# Mutating a nanobody against a gene transfer agent family protein

The target is a gene transfer agent family protein from the Rhizobium/Agrobacterium group, possibly just one domain of it.

Target sequence: MTPPKSLGEVTLPFGDGEYTFNLTWELACSWERDNGRSLFSTFNQMVQARAAMLIDIRSILHLGLVGGGMTPIEATSKVKTWVENRPIAESMPTVLTVVESFLFGTDKDVDTADG

The binder is a nanobody, numbered sequentially along its chain.

Starting design: QVQLVESGGGLVQAGGSLRLSCAASGRTSSIKLMGWFRQAQGKEREFVATISLVVDFTYYTNSVKGRFTISRDDATNTVYLQMNSLKPEDTAIYYCAAARRLNVFLPEQQSAYNYWGQGTQVTVSS

The two are predicted to dock like this:
């Protein structure tokens, strides 16, 4: 049994380069436990408001980098540099894409199978 | 892939109403936004409205807010544009477009949309 383990994996421009984000099932569940809120419901609110809580932007991008292979210490440093110390609007498309990729998958594997 | 078929265009008097339809077929499960652009003679294609198929999200250009309503019917994979209080400046070819990503911060950009219909003419006479 070999389902695509990187279905939610996405490589995005972020800060000084391109980085792999992968908000895995285990990390998403941990996020919900830590925050006491549904990730899916939070995503819907971010879409409707075109805005997000600052702590959600930070925590989601941190977890995505860790799931993509970065150490937690390095992810904290990257998020401080490129999220906390930058205009927050730069992070909104990124956080939405990371959560969207977890919730709905990416079209990479689907497009390959379709075509 | 995905095919988009528009219908409902035509000639209408100013102040009148028209309802456009866009039916999607093919591999529609990947589509997250469907929307409408329009192009008047001699002008660039411009955004009109968009709706998400997966979350509760709609977005309209300012000139149509309050007059146009975008809606969807999930059972038929069809998106509608109800156009009320039509003005001669609404005259254009109306194109249906569909996107595989939500892109809710820049939904008006043509580059956000992967699939396009052939267009349907809307003509509003005075």
């Amino acid at each position: 049994m070999t389902p695509p383990k990187s279905l939610g994996e996405v490589t995005l421009p972020f800060g000084d380069g391109e980085y792999t984000f992968n908000l895995t099932w285990e990390l998403a569940c941990s996020w919900e436990r830590d925050n006491g809120r549904s990730l899916f419901s939070t995503f819907n609110q971010m879409v409707q408001a075109r805005a997000a809580m600052l702590i959600d932007i930070r925590s989601i991008l941190h977890l995505g980098l860790v799931g993509g292979g970065m150490t937690p210490i390095e992810a904290t440093s990257k998020v401080k540099t490129w999220v906390e110390n930058r205009p927050i609007a730069e992070s909104m498309p990124t956080v939405l894409t990371v959560v969207e990729s977890f919730l709905f998958g990416t079209d990479k594997d689907v497009d390959t199978a379709d075509g | 892939q995905v095919q988009l078929v528009e219908s409902g265009g035509g000639l209408v008097q100013a102040g009148g109403s028209l309802r456009l339809s866009c039916a999607a077929s093919g591999r529609t499960s990947s589509i997250k936004l469907m929307g409408w652009f329009r192009q008047a003679q001699g002008k660039e294609r411009e955004f009109v409205a968009t709706i998400s198929l997966v979350v509760d999200f709609t977005y309209y250009t300012n000139s149509v807010k309050g007059r146009f309503t975008i809606s969807r019917d999930d059972a038929t994979n069809t998106v509608y544009l109800q156009m009320n209080s039509l003005k001669p400046e609404d005259t254009a070819i109306y194109y249906c477009a569909a996107a595989r990503r939500l892109n809710v911060f820049l939904p008006e950009q043509q580059s956000a949309y992967n699939y396009w219909g052939q267009g349907t003419q809307v003509t509003v006479s005075s």

The site is mostly helical. Target Phe43, Val47, Met92, Pro93, Leu96 and Phe104 offer nonpolar surface, while Arg50, Glu100 and Asp107 supply charge. At the start, the binder's CDR1 loop reaches Glu100 and Phe104, CDR2 covers Phe43, Val47 and Phe104, and CDR3 spans the site from Arg50 to Asp107.

All structures and outcomes here are computed, not measured, with effects on binding inferred from how the predicted complexes score. Each trial mutates the running best and is compared with it.

## Trial 1: R27N

What happens when Arg27 in the binder's CDR1 becomes a neutral asparagine?

Result: The mutation is predicted to be tolerated, ranking about the same, and is not kept. Arg27 has no consistent target contact to lose. The mutant's pose is uncertain, so what Asn27 does is unknown.

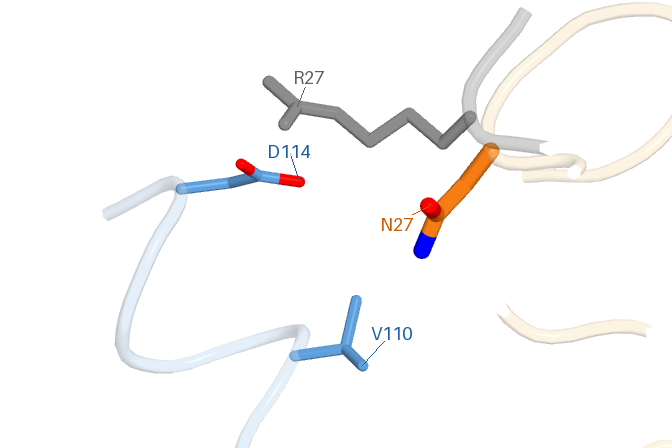
R27N with target Val110 and Asp114; close-ups show the old side chain in gray, the new one in orange and target residues in blue. Throughout, dashed lines are the polar contacts of just the one model drawn; the text counts only contacts that most of the models share.

## Trial 2: V54I

How does the design fare with isoleucine for Val54 in CDR2?

Result: It scores about level, and Val54 stays. Both branched, nonpolar side chains rest against target Phe104, so the extra carbon seems to add little.

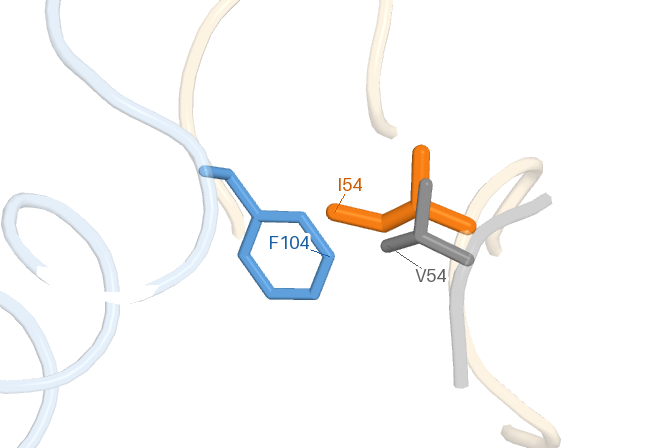
V54I with target Phe104.

## Trial 3: Y59D

What does an aspartate do in place of CDR2's Tyr59?

Result: Predicted affinity is essentially unchanged, and the mutation is dropped. Tyr59 only grazes target Arg50, whereas Asp59 forms a salt bridge with it. However, binder Phe105 loses its backbone hydrogen bond to that arginine, and the two changes may offset each other.

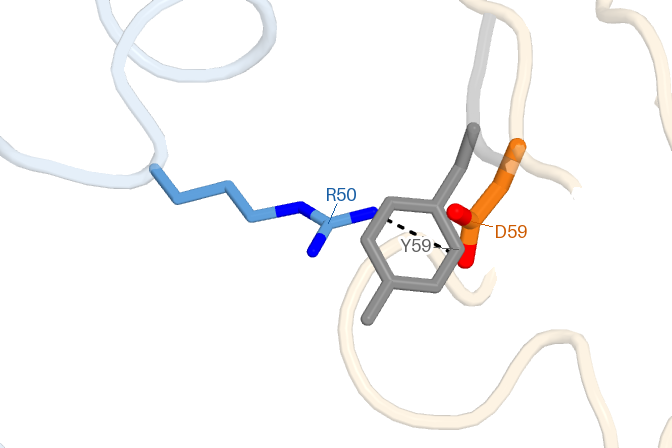
Y59D with target Arg50.

## Trial 4: R101Y

What follows when Arg101 in CDR3 becomes tyrosine?

Result: The design ranks worse, so Arg101 remains. It only brushes target Thr97 and Glu100, and the mutant cannot be placed reliably. A positive charge near Glu100 may help, but such light contacts do not settle the cause.

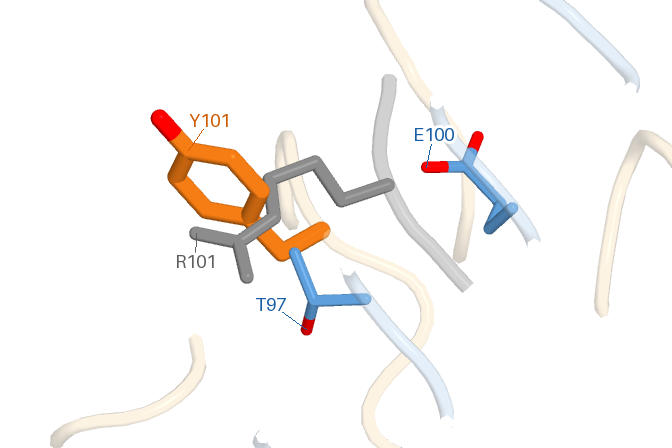
R101Y with target Thr97 and Glu100.

## Trial 5: F57H

How does histidine compare with Phe57 in CDR2?

Result: The mutation is predicted to be damaging and is discarded. Phe57 lies against target Val47, and the model finds no dependable pose with His57. A smaller, more polar ring may be a poorer partner for the nonpolar valine.

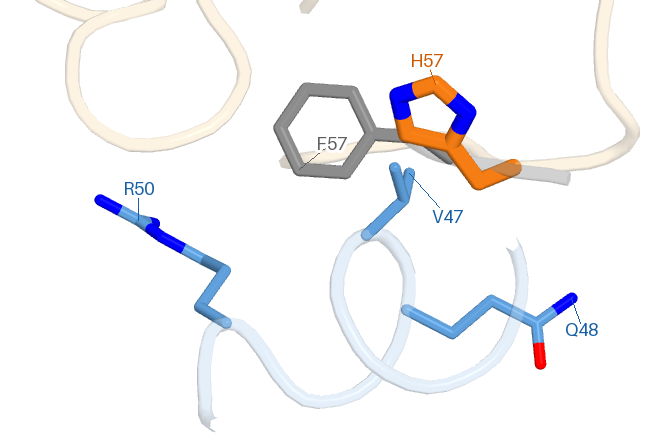
F57H with target Val47, Gln48 and Arg50.

## Trial 6: D56P

What is the effect of proline at CDR2's Asp56?

Result: The ranking hardly moves, and Asp56 is retained. It makes only glancing contact with target Gln48, suggesting that its side chain contributes little. With the mutant's pose in doubt, proline's effect on the loop is unclear.

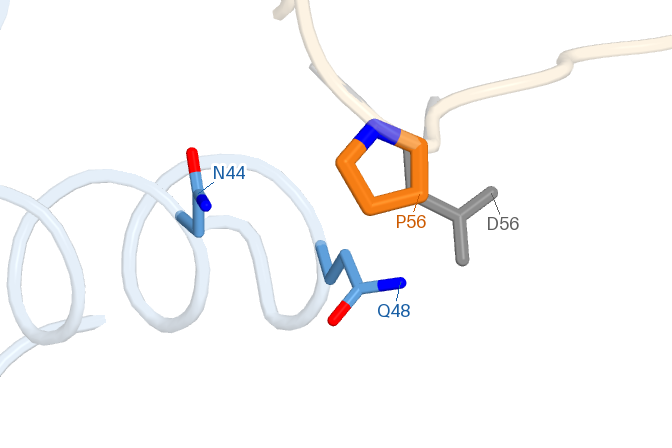
D56P with target Asn44 and Gln48.

## Trial 7: F57K

What if binder Phe57 becomes a long, positively charged lysine?

Result: The mutant is less likely to bind, by the model, and is set aside. The ring that covers target Val47 is gone, and no reliable pose emerges. Charge near target Arg50 could be a liability, though neutral histidine also ranks worse, so losing the phenyl ring is the simpler explanation.

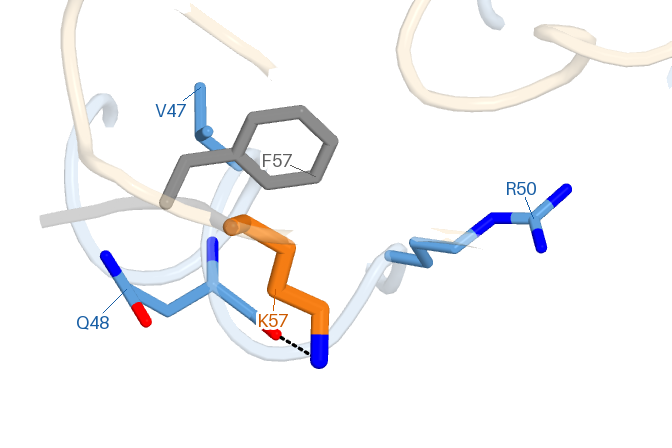
F57K with target Val47, Gln48 and Arg50.

## Trial 8: V55F

How does the interface respond to phenylalanine at Val55 in CDR2?

Result: This design scores below the running best, which keeps Val55. The valine nestles against target Phe43 and Val47, while the mutant's placement is uncertain. Since both side chains are hydrophobic, the ring's bulk or shape is the likely problem.

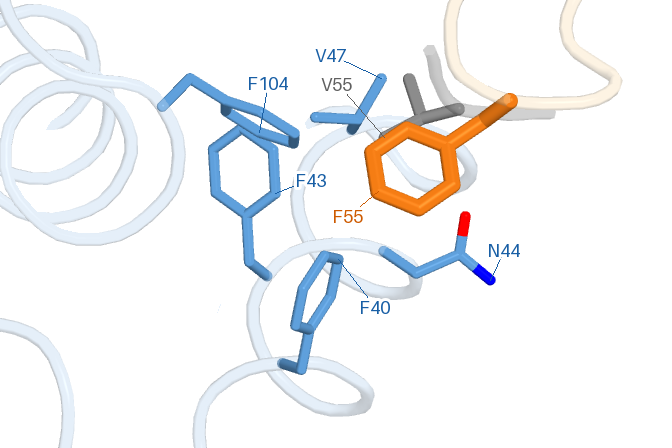
V55F with target Phe40, Phe43, Asn44, Val47 and Phe104.

## Trial 9: F57M

What does a flexible, nonpolar methionine do at binder Phe57?

Result: Predicted affinity decreases, and Phe57 stays. Its contact with target Val47 again gives way to an unresolved pose. Taken with histidine and lysine, this suggests that hydrophobicity alone is not enough and that the broad, rigid phenyl ring matters.

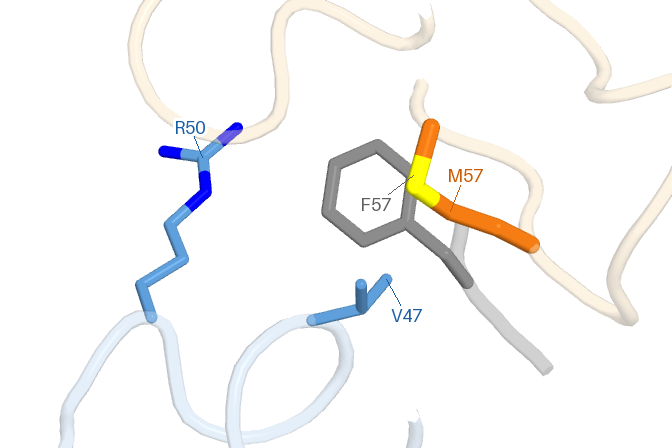
F57M with target Val47 and Arg50.

## Trial 10: K32R/L106Y

What happens when CDR1's Lys32 becomes arginine and CDR3's Leu106 becomes tyrosine?

Result: The pair is predicted to be advantageous and becomes the running best. Like lysine, Arg32 lies against target Glu100 and Phe104 and forms a salt bridge with Glu100. Its guanidinium group, rich in donors, also allows hydrogen bonding to the backbone of target Phe104 and Gly105. Neither Leu106 nor Tyr106 touches the target consistently.

Elsewhere, binder Ser30 gains contact with target Val110, while binder Arg100 loses its packing and salt bridge with target Asp107. The new hydrogen bonding is a plausible benefit, but neither mutation can be credited alone.

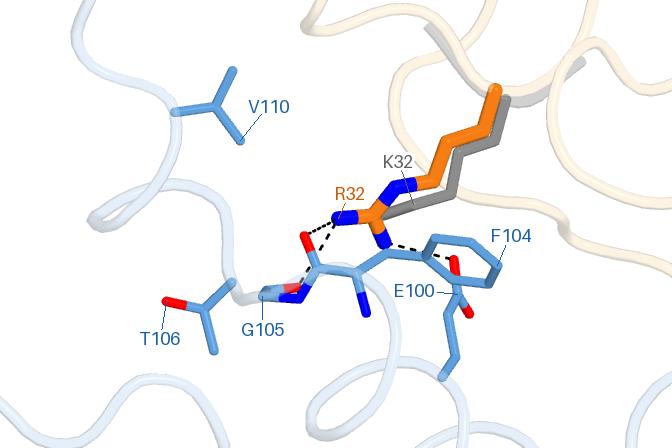
K32R with target Glu100, Phe104, Gly105, Thr106 and Val110.

## Trial 11: L102S

How does a small, polar serine compare with Leu102 in CDR3?

Result: The design ranks better, and Ser102 is carried forward. Leu102 packs against target Phe43 and Glu100, and its backbone hydrogen-bonds to Glu100. Serine gives up the packing, keeps the backbone bond and adds a side-chain hydrogen bond to Glu100.

CDR2 also gains contact, with Val55 against target Val47, and Phe57 and Tyr59 against target Arg50. Meanwhile, binder Arg32 loses its bond to target Gly105, and binder Arg101 loses the packing and salt bridge it has with Glu100 in the preceding design. A hydroxyl may suit the glutamate better, and a smaller residue may let CDR2 settle closer.

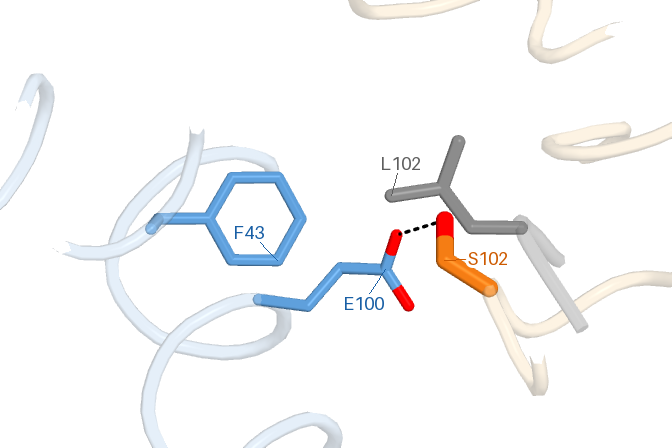
L102S with target Phe43 and Glu100.

## Trial 12: F105Y

What does adding a hydroxyl to CDR3's Phe105 do?

Result: The tyrosine version scores below the running best and is not adopted. Phe105 sits against target Arg50, Ala51, Met92 and Leu96. Tyr105 keeps Arg50 and Met92, along with the backbone hydrogen bond to Arg50, but trades Ala51 and Leu96 for Ala89. Binder Val104 also stops packing against Arg50. The hydroxyl probably shifts the ring from its largely nonpolar seat.

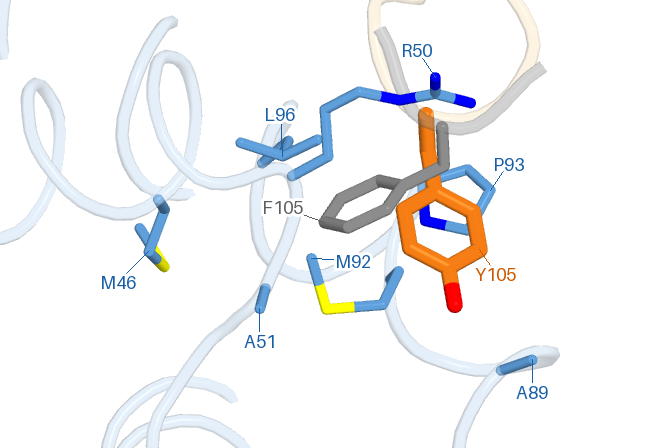
F105Y with target Met46, Arg50, Ala51, Ala89, Met92, Pro93 and Leu96.

## Trial 13: V104I

What comes of lengthening CDR3's Val104 to isoleucine?

Result: Predicted affinity decreases sharply, so Val104 stays. Valine fits against target Val47 and Arg50, and its backbone hydrogen-bonds to Arg50. With isoleucine, the model cannot settle on a pose. The same substitution is tolerated at binder position 54, which suggests much less spare room here.

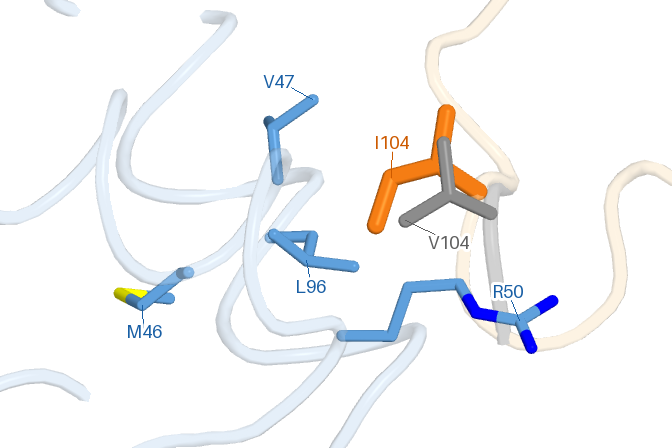
V104I with target Met46, Val47, Arg50 and Leu96.

## Trial 14: P107L

What happens when Pro107 in CDR3 becomes leucine?

Result: The design ranks far better and becomes the running best. Both residues merely skim target Arg50, and binder Phe105 even loses its backbone hydrogen bond to that residue, so the contacts do not explain the gain. Removing proline's backbone constraint might let CDR3 take a more suitable shape.

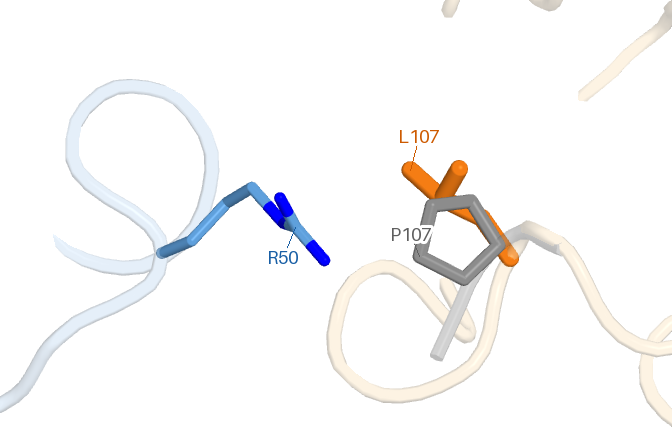
P107L with target Arg50.

## Trial 15: R32V

How does a short, uncharged valine fare at CDR1's Arg32?

Result: By the model, this variant is less likely to bind, and Arg32 is kept. Arginine packs against target Glu100 and forms a salt bridge with it, while valine scarcely reaches it. Binder Arg27 gains contact with target Val110, but binder Tyr106 loses the contact it now has with target Pro93. Length and positive charge, which lysine and arginine share, seem to matter here.

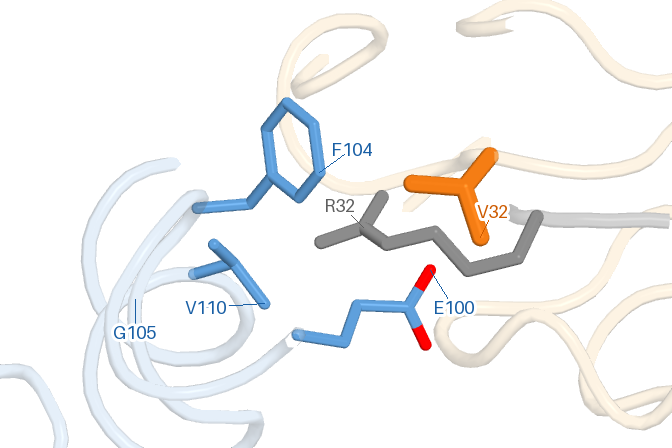
R32V with target Glu100, Phe104, Gly105 and Val110.

## The final design

The overall best comes from trial 14 and carries K32R/L102S/L106Y/P107L. It ranks far better than the start, and its interface is predicted with confidence.

Final design: QVQLVESGGGLVQAGGSLRLSCAASGRTSSIRLMGWFRQAQGKEREFVATISLVVDFTYYTNSVKGRFTISRDDATNTVYLQMNSLKPEDTAIYYCAAARRSNVFYLEQQSAYNYWGQGTQVTVSS

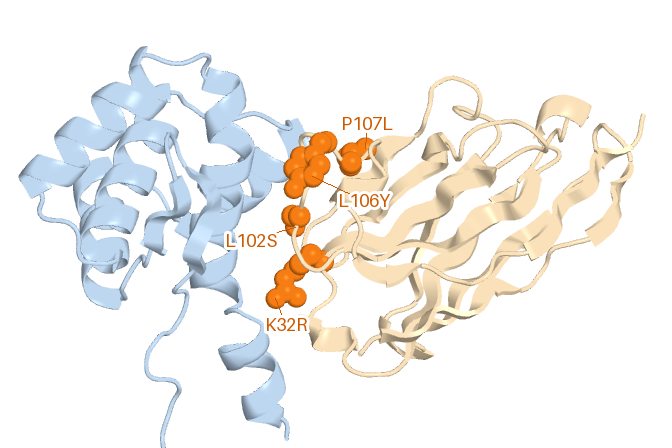
The whole final complex, with the target in pale blue, the binder in pale orange and side chains that differ from the start as orange spheres.

## What this target wants from a binder

Around target Glu100, the predictions favor polar partners: a long, positive side chain at binder position 32 and a small hydrogen-bonding serine at 102. Binder Arg101, which ends up against target Thr97, is preferred to tyrosine. Binder Arg100 forms a salt bridge with target Asp107 in the final model, though it is never mutated.

On the nonpolar surface, they favor closely matched shapes. Binder Val55 covers target Phe43 and Val47, and binder Val104 fits against Val47 and Arg50. Binder Phe57 lies across Val47, Gln48 and Arg50, while binder Phe105 sits among Arg50, Ala51, Met92, Pro93 and Leu96. Either valine or isoleucine serves at binder position 54, beside target Phe104.

In CDR3, the predictions strongly favor leucine over proline at 107, for reasons the contacts leave open. Tyr106 touches target Pro93, but its separate value is untested.

The changes they disfavor are extra bulk at binder position 55 and especially 104, a hydroxyl on the ring at 105, histidine, lysine or methionine at 57, and a short, uncharged residue at 32. A new salt bridge from position 59 to target Arg50 brings no predicted gain, so an added contact is best judged alongside what shifts around it.